# Nanobody variants against a Pseudomonadota transporter

The target is a protein from Pseudomonadota annotated as a transporter, and the sequence used may be just one domain of it. The binding site is a largely helical surface with adjoining loops. The binder is a 126-residue nanobody (VHH).

Target sequence: MSTPETPPPAPPASKPTQPRNPLHGVTLEAMVVGLADYFGWDELGQQIPIRCFQIDPSVGSSLKFLRKTPWAREKVESLYLFMLRDQRRNAQD

Starting nanobody: QVQLVESGGGLVQAGGSLRLSCAASGRTIRDFRMGWFRQAPGKEREIVGAINLYVNLIYYADSVRGRVTISRDYAQNTVYLQMNSLKPEDTAVYYCAAVDIDRLRNRPLPSAYDYWGQGTQVTVSS

Modelled complex:
Amino acid sequence: MSTPETPPPAPPASKPTQPRNPLHGVTLEAMVVGLADYFGWDELGQQIPIRCFQIDPSVGSSLKFLRKTPWAREKVESLYLFMLRDQRRNAQD
Amino acid sequence: QVQLVESGGGLVQAGGSLRLSCAASGRTIRDFRMGWFRQAPGKEREIVGAINLYVNLIYYADSVRGRVTISRDYAQNTVYLQMNSLKPEDTAVYYCAAVDIDRLRNRPLPSAYDYWGQGTQVTVSS
């Protein structure tokens, strides 16, 4: 039901990177760890309902799946952008 | 396998500042999310803030936002909590906690952390 409606920063004009990240310079690993840190693995698996987040999740198993699954990487990238916006709001006065 | 020791607590007047330290031994802090928690008498332990040292992400609870800063010193394997503009309501025992990045769970919950220090008392007088 929830969709990210506000992708606020323009993604960098991109060279392909592996993993892809519209906030240039951020690796897939950093996005996964950042999301797991922010949400916890349980909530992350609710936000992005894929097996690697729901069944015995770990950084390693998640990267293995995401590296071969472009649609899942796109969901991770979108949620990561949402997280960054939420963190900036949380860090203000 | 990792041991955490808090220091820097004490008595301070309202409006004052304190810096708490959490020295880790046994393992590098680089592989952890480190959390700062506090527990006032008769209350549940609550998160103050956390730092994920693997990706350098920092979180602060709303109740302390704008008044605290978390930092680290890798050479001393230590994480700090700088607290400013202290209020009597900040009186509590402050705890340092850690969890490996492969075991991350819901960040604000004390059950999300596997290692704990003994705590350091912070008392803010009016």
């Amino acid at each position: 039901m929830s969709t990210p409606e506000t992708p606020p920063p323009a993604p960098p004009a991109s060279k392909p990177t592996q993993p892809r990240n519209p906030l240039h310079g951020v690796t897939l690993e950093a996005m996964v760890v950042g999301l797991a840190d922010y949400f916890g693995w349980d909530e992350l698996g609710q936000q992005i309902p894929i097996r690697c987040f729901q069944i015995d999740p770990s950084v390693g198993s998640s990267l293995k799946f995401l590296r071969k699954t472009p649609w899942a990487r796109e969901k991770v990238e979108s949620l990561y952008l949402f997280m960054l916006r939420d963190q900036r709001r949380n860090a203000q006065d | 396998q990792v041991q955490l020791v808090e220091s820097g607590g004490g008595l301070v007047q309202a409006g004052g500042s304190l810096r708490l330290s959490c020295a880790a031994s046994g393992r590098t802090i680089r592989d952890f999310r480190m959390g700062w928690f506090r527990q006032a008498p008769g209350k549940e332990r609550e998160i103050v803030g956390a730092i994920n040292l693997y990706v350098n992400l920092i979180y602060y609870a709303d109740s302390v936002r704008g008044r605290v800063t978390i930092s680290r010193d890798y050479a001393q394997n230590t994480v700090y909590l700088q607290m400013n503009s202290l209020k009597p309501e900040d009186t509590a025992v402050y705890y340092c906690a850690a969890v490996d990045i492969d075991r991350l769970r819901n960040r604000p919950l004390p059950s999300a952390y596997d290692y704990w220090g003994q705590g350091t008392q912070v008392t803010v007088s009016s």

All structures and outcomes here are computed, and none has been tested experimentally. Numbering runs sequentially along each chain, without an antibody scheme.

In the starting design, binder Arg33 (CDR1) and Arg107 (CDR3) form salt bridges with target Asp37, which also hydrogen-bonds to binder Asn52 (CDR2). Binder Tyr54 and Val55 cover the target helix around Glu29, Ala30 and Val33. From CDR3, Leu104 rests against target Ala36 and Asp37, and Asp102 hydrogen-bonds to the backbone of target Val59.

Substitutions are always in the binder. Each variant is built on and compared with the reference, the best design up to that point.

1. Carrying p.Leu57Ile + p.Asn106Gly, the binder is predicted to interact with the target far more strongly than the starting design. Leu57 in CDR2 only grazes target Gly34, Asp37 and Gln87, and Ile57 makes no lasting contact. Neither does position 106 in CDR3, before or after. These contacts do not explain the gain, though a change in loop shape might. This variant becomes the reference.

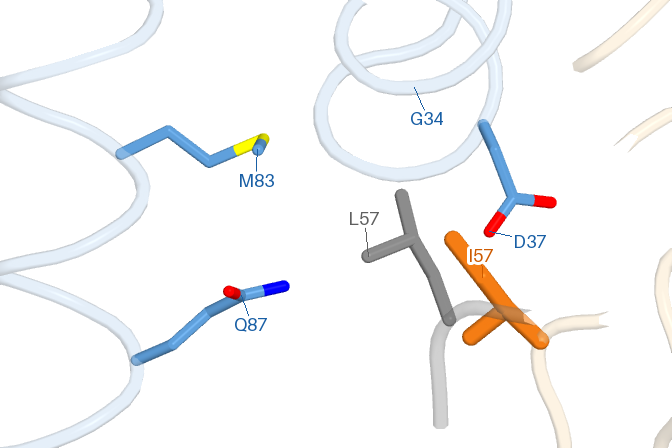
p.Leu57Ile near target Gly34, Asp37 and Gln87, with the old side chain gray, the new one orange and target residues blue. Each close-up shows one of several predicted models, with close polar atoms joined by dashes; the text goes by what most predictions agree on, which may be fewer bonds.

2. p.Arg105Lys + p.Gly106Arg + p.Arg107Asn: a better binder, by prediction. Lys105 skims target Asp37 and Gly40 as the arginine did. Arg106 gains contact with target Phe39, while Asn107 gives up the salt bridge to target Asp37 and a contact with Tyr38. A long arginine side chain suits an aromatic neighbor, which may help offset that loss. All three substitutions carry forward.

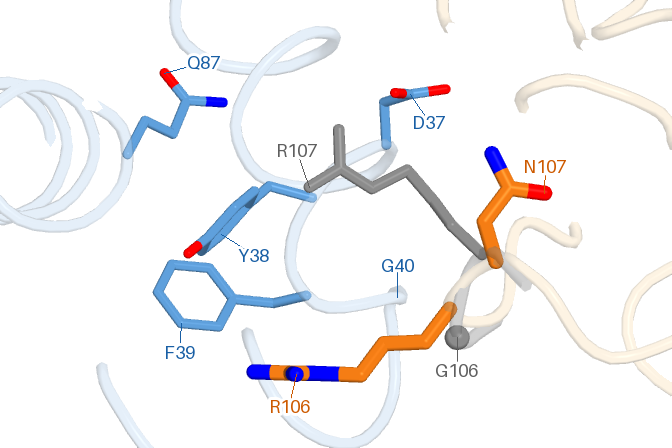
p.Gly106Arg + p.Arg107Asn beside target Asp37, Tyr38 and Phe39.

3. With p.Leu53Gly + p.Asn56Gly + p.Ile57Arg in place, the binder is expected to outperform the reference. Positions 53 and 56 have no stable target contact in either form. Arg57 lies against target Asp37 and Tyr38 and forms a salt bridge with Asp37, which isoleucine cannot do. Elsewhere, binder Arg106 reaches target Glu43, and binder Tyr54 loses contact with target Val59. The new charge pair is a plausible source of the gain, although the glycines may also contribute. This is the new reference.

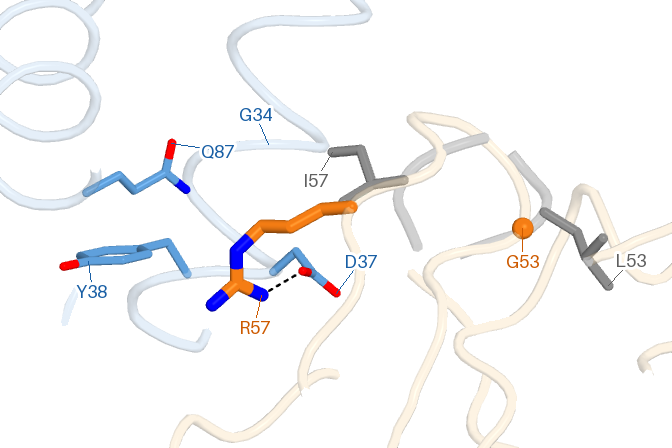
p.Ile57Arg + p.Leu53Gly, with target Gly34, Asp37 and Tyr38.

4. As a variant of the reference, p.Asn52Ala + p.Asp102Pro is predicted to be a much weaker binder. No reliable binding pose emerges, so any explanation rests on the reference contacts. Alanine cannot reproduce the hydrogen bond from Asn52 to target Asp37. Asp102 touches target Ser58 and hydrogen-bonds to Trp41 and Val59, and proline removes its carboxylate while constraining the backbone. Neither substitution is kept.

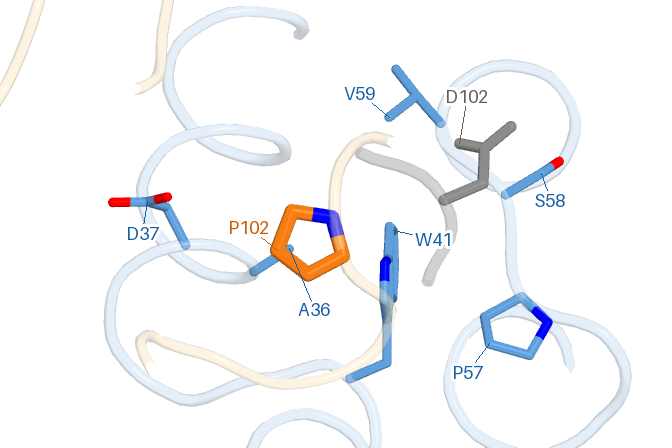
p.Asp102Pro laid onto the reference pose, near target Trp41, Ser58 and Val59.

5. p.Tyr54Asp + p.Arg57Leu + p.Arg106Gly within the binding loops strongly disfavors predicted binding. The binder's placement becomes uncertain. Tyr54 normally hydrogen-bonds to target Glu29 and covers Ala30 and Val33, whereas aspartate would offer little nonpolar surface and put like charges together. Both arginines that face target acids are also gone, so no single cause stands out. The reference stays.

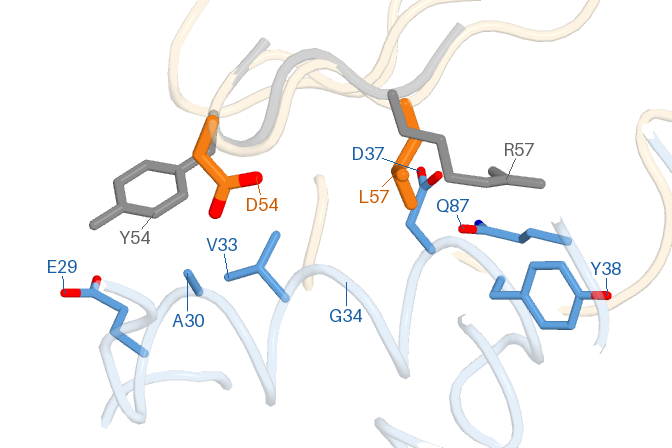
p.Tyr54Asp + p.Arg57Leu laid onto the reference pose, with target Glu29, Val33 and Asp37.

6. Carrying p.Arg57Ile + p.Asp102Arg, the binder forms a far weaker modelled interaction than the reference, with no dependable pose. Ile57 cannot keep the salt bridge to target Asp37. Arg102 replaces a short hydrogen-bond acceptor with a long donor, probably a poor partner for the backbone of target Val59. The pair is dropped.

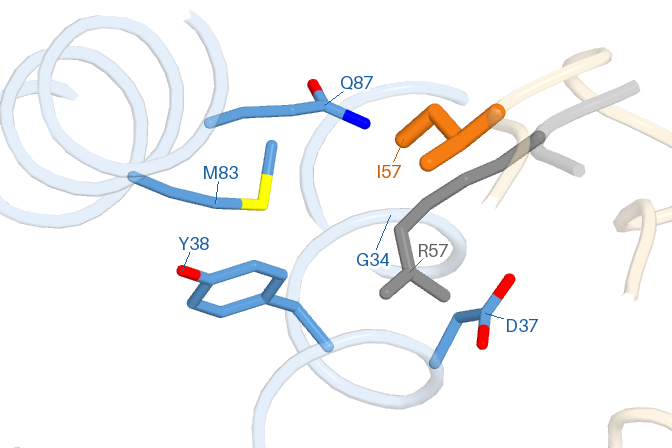
p.Arg57Ile beside target Gly34, Asp37 and Tyr38.

7. p.Val55Met + p.Arg57His + p.Arg103Val: a much worse binder in the prediction. Its position on the target is unresolved. Val55 sits against target Ala30, Val33 and Gly34, where a longer methionine may not fit. Histidine is shorter than Arg57 and mostly uncharged, making it an unlikely substitute at target Asp37. Arg103 has only a glancing contact with target Trp41 to lose. None is retained.

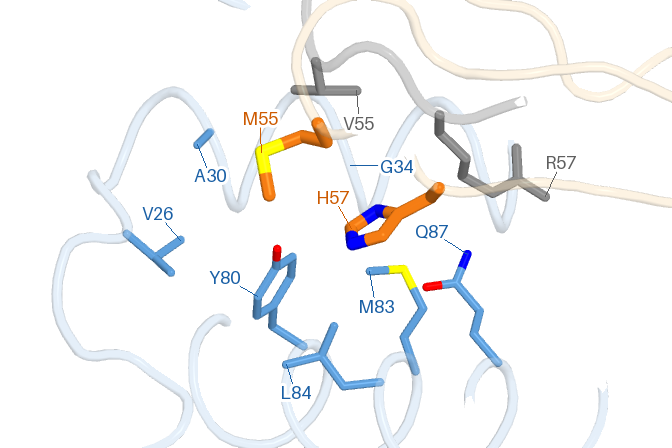
p.Arg57His + p.Val55Met among target Ala30, Gly34, Met83 and Gln87.

8. With p.Asp102Ser + p.Arg103Gly + p.Arg106Gly in place, the binder is predicted to underperform the reference by a wide margin. Ser102 keeps its main-chain hydrogen bond to target Trp41 but loses the Ser58 contact and the bond to the Val59 backbone. Neighboring binder Ile101 also leaves target Val59. Gly103 still brushes target Trp41, while Gly106 loses target Glu43 and only skims Phe39 and Gly40. CDR3 appears to loosen on both sides of Trp41, and the variant is set aside.

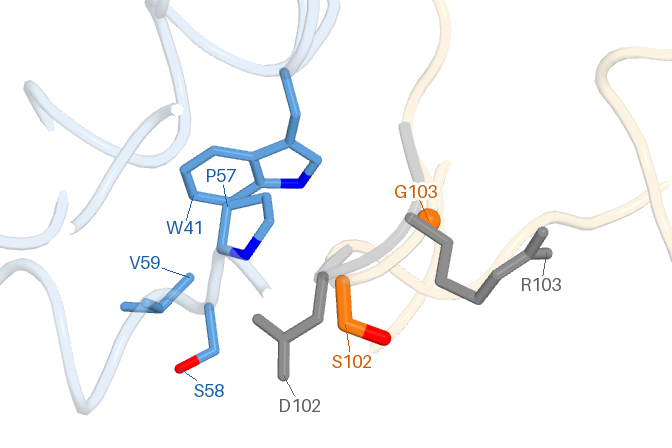
p.Asp102Ser + p.Arg103Gly near target Trp41, Ser58 and Val59.

9. Relative to the reference, p.Arg33Lys + p.Tyr54Asp + p.Arg57Asn is expected to be a far weaker binder. It has no well-defined pose. Arg33 engages both the carboxylate and the backbone of target Asp37, a double role that lysine may struggle to fill despite its charge. Asn57 cannot form a salt bridge, and Asp54 would again face acidic target Glu29. The reference is unchanged.

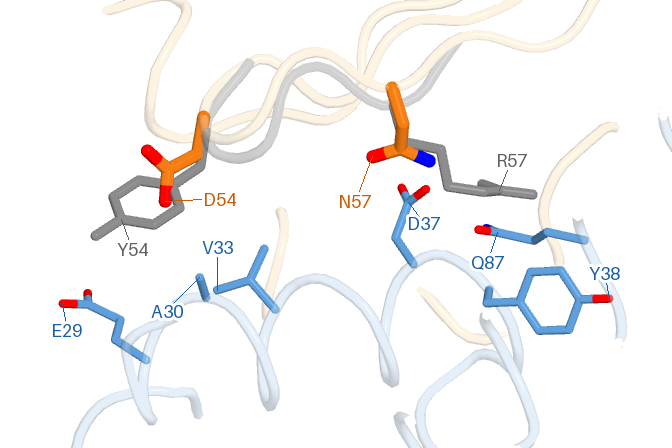
p.Arg57Asn + p.Tyr54Asp laid onto the reference pose, with target Glu29, Asp37 and Tyr38.

10. p.Arg57Ile + p.Lys105Arg + p.Arg106Gly disfavors computed binding to the target. Ile57 loses target Asp37 and Tyr38 and merely grazes Gly34. Position 105 stays in light contact with target Gly40. Gly106 trades firm contact with target Phe39 and Glu43 for faint contact along residues 37 to 40. The binder still finds the site, suggesting that Arg57 and Arg106 reinforce the interface without being required for the pose. Both arginines stay in the reference.

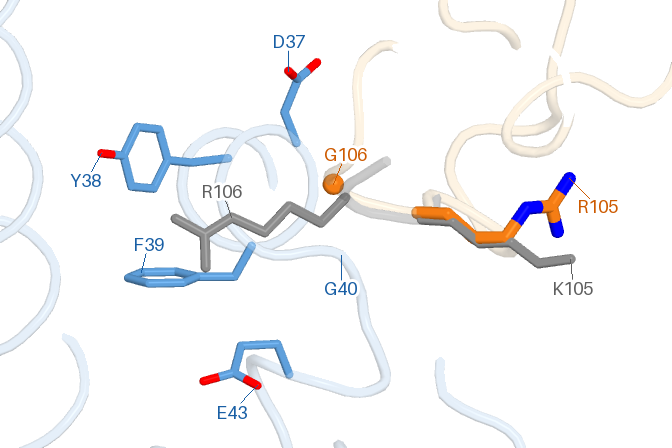
p.Arg106Gly + p.Lys105Arg beside target Phe39, Gly40 and Glu43.

11. Carrying p.Asn52Asp + p.Arg57Ile + p.Ile101Leu, the binder has a much weaker predicted interaction than the reference and cannot be placed with confidence. Asp52 would turn a hydrogen-bond partner of target Asp37 into a like charge, just as the Arg57 salt bridge disappears. Ile101 touches target Val59 and bonds through its main chain to Trp41, an arrangement that leucine's different branching could disturb. The set is not adopted.

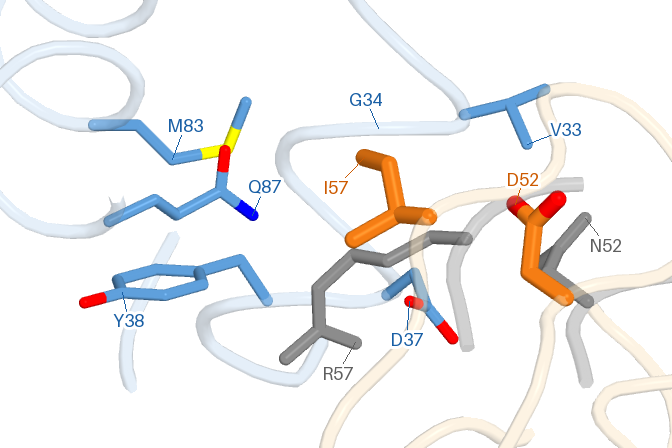
p.Arg57Ile + p.Asn52Asp around target Val33, Asp37 and Tyr38.

12. p.Arg33Asn + p.Val55Tyr + p.Asp102Asn: predicted to bind far worse, with no trustworthy pose. Asn33 lacks the charge and reach that arginine brings to target Asp37. A tyrosine at 55 may crowd the helix at target Ala30 and Gly34. Asn102 keeps the size of aspartate but loses its charge, which could weaken the bond to target Val59. All three are discarded.

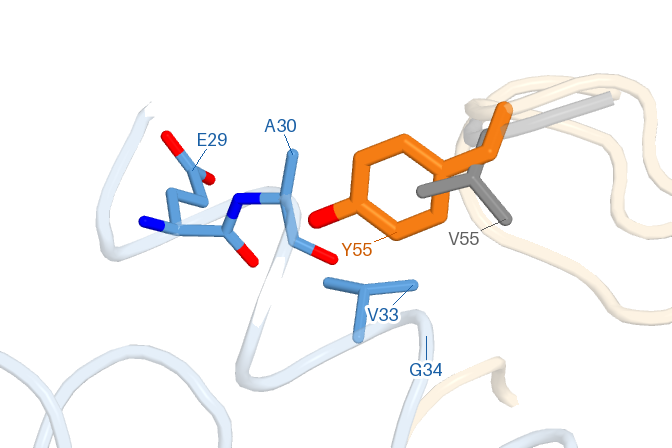
p.Val55Tyr laid onto the reference pose, against target Ala30, Val33 and Gly34.

13. With p.Asp102Arg + p.Lys105Arg + p.Arg106Gly in place, the modelled binder falls far short of the reference. Its pose is uncertain. Variant 10 shares the substitutions at 105 and 106 and retains a pose, so suspicion falls on Arg102, which replaces the aspartate nestled against target Ser58 and Val59. The reference holds.

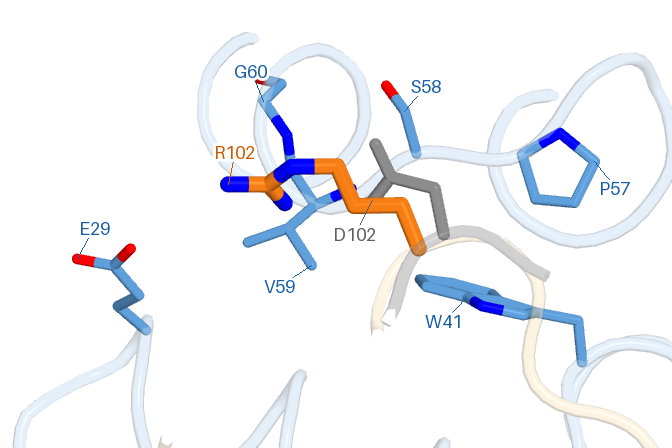
p.Asp102Arg laid onto the reference pose, near target Trp41, Ser58 and Val59.

14. Compared with the reference, p.Val55Phe + p.Arg57Leu + p.Arg103Leu is a much weaker binder by computation. No convincing complex forms. Phe55 may be too bulky for the place valine occupies against target Ala30, Val33 and Gly34. Leu57 offers no charge to target Asp37, and position 103 is only marginally involved at target Trp41. Nothing carries forward.

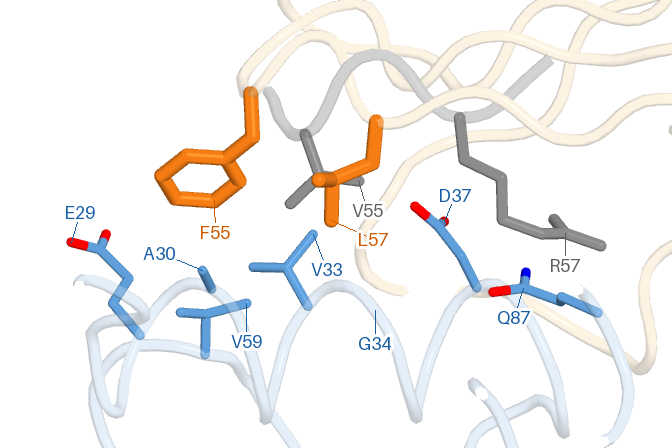
p.Val55Phe + p.Arg57Leu, with target Ala30, Val33, Gly34 and Asp37.

15. p.Leu104Ser + p.Arg106Tyr in CDR3 heavily disfavors predicted binding and leaves the pose in doubt. Leu104 covers target Ala36 and Asp37 and shares a backbone hydrogen bond with Trp41. Serine could keep that bond in principle, but it lacks the nonpolar bulk. Tyr106 might suit target Phe39, yet it has no positive charge to complement Glu43. The pair is not kept.

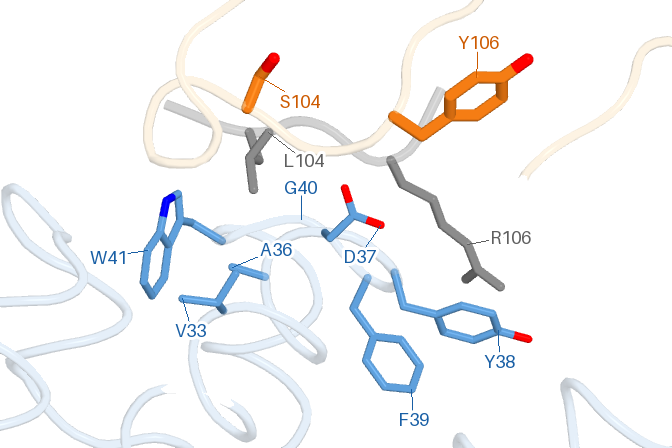
p.Leu104Ser + p.Arg106Tyr along target Ala36, Asp37, Phe39 and Trp41.

16. Carrying p.Asp102Thr + p.Leu104Asn + p.Arg106Ser, the binder is expected to engage the target far more weakly than the reference. Again its placement is unreliable. Thr102 lacks the carboxylate that meets target Val59, Asn104 would bring a polar group against target Ala36, and Ser106 is probably too short to span target Phe39 and Glu43. The reference remains.

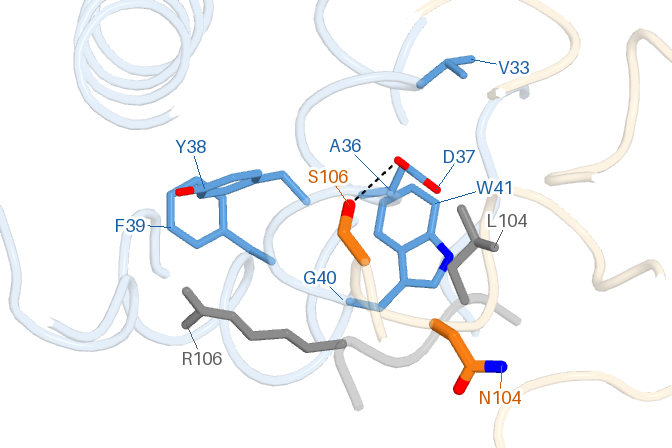
p.Leu104Asn + p.Arg106Ser near target Ala36, Asp37 and Phe39.

17. p.Tyr54Phe + p.Arg57His + p.Arg106Val: a much poorer predicted binder. Phe54 still lies against target Glu29 and Val33, but it loses Ala30 and, having no hydroxyl, the hydrogen bond to Glu29. His57 forms no salt bridge and only brushes target Gly34, Asp37, Met83 and Gln87. Val106 just grazes target Phe39. Variant 10 loses the same arginines at less cost, hinting that the tyrosine hydroxyl matters, although its replacement residues differ. This variant is dropped.

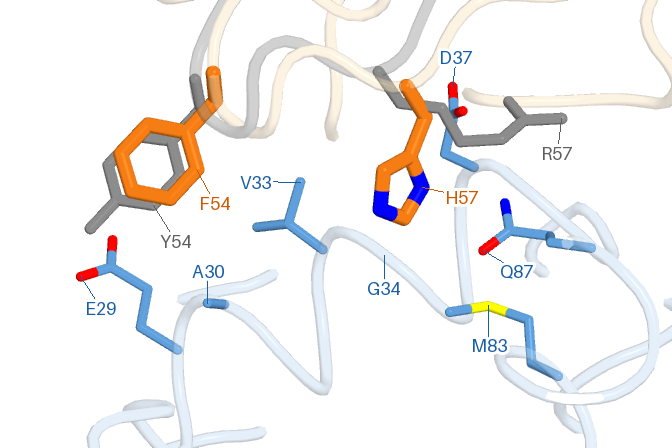
p.Arg57His + p.Tyr54Phe, with target Glu29, Val33, Asp37 and Gln87.

18. With p.Arg33Leu + p.Asn52Gln in place, the binder is predicted to fall well below the reference, without a credible pose. Both original residues bond to target Asp37. Leucine's side chain can supply neither a salt bridge nor a hydrogen bond, and glutamine's extra carbon may misplace the amide. Neither is adopted.

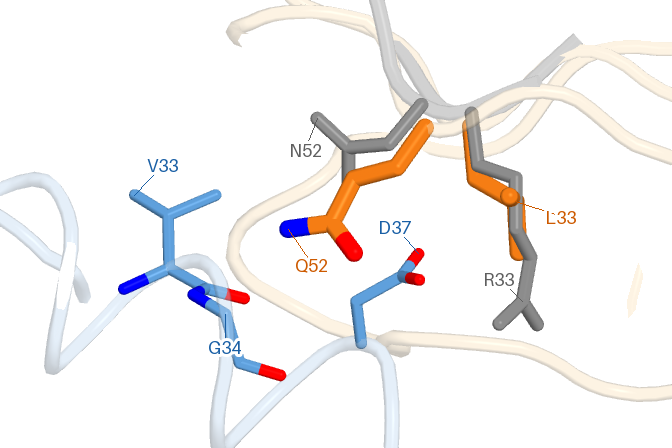
p.Asn52Gln + p.Arg33Leu laid onto the reference pose, beside target Val33, Gly34 and Asp37.

The best design overall is variant 3, which has a confidently modelled interface and is predicted to bind far better than the start. Its net changes are p.Leu53Gly + p.Asn56Gly + p.Leu57Arg + p.Arg105Lys + p.Asn106Arg + p.Arg107Asn.

Final nanobody: QVQLVESGGGLVQAGGSLRLSCAASGRTIRDFRMGWFRQAPGKEREIVGAINGYVGRIYYADSVRGRVTISRDYAQNTVYLQMNSLKPEDTAVYYCAAVDIDRLKRNPLPSAYDYWGQGTQVTVSS

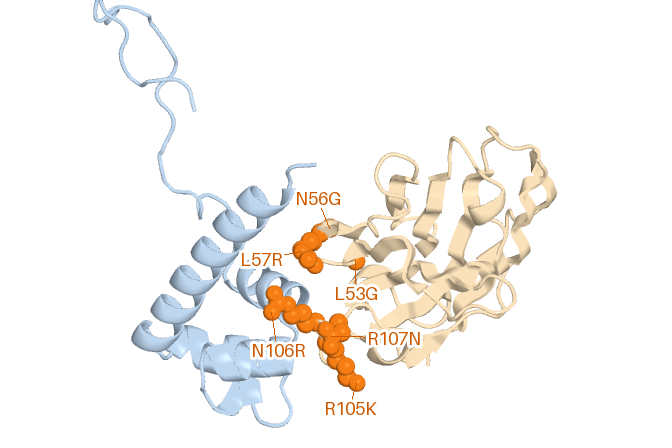
The final complex, with the target pale blue, the binder pale orange and side chains that differ from the start as orange spheres.

## What the target wants from a binder

No substitution was tested alone, so individual preferences are inferences. The predictions favor surrounding target Asp37 with positive charge and hydrogen-bond donors: arginines at binder positions 33 and 57, and asparagine at 52. On the same helix they favor tyrosine at 54, whose hydroxyl meets target Glu29, and compact valine at 55 against target Ala30, Val33 and Gly34.

In CDR3, they favor Ile101, Asp102 and Leu104, whose main chain bonds to target Trp41. Their side chains supply nonpolar contact at target Val59, an acceptor for its backbone, and cover for target Ala36, respectively. A long, basic residue, arginine here, suits position 106 beside target Phe39 and Glu43. Framework Arg65 also forms a salt bridge with target Asp93, though no variant tests it.

The predictions argue against acids at binder positions 52 and 54, larger residues at 55, polar residues at 104, and giving up Asp102 or the arginines at 33, 57 and 106.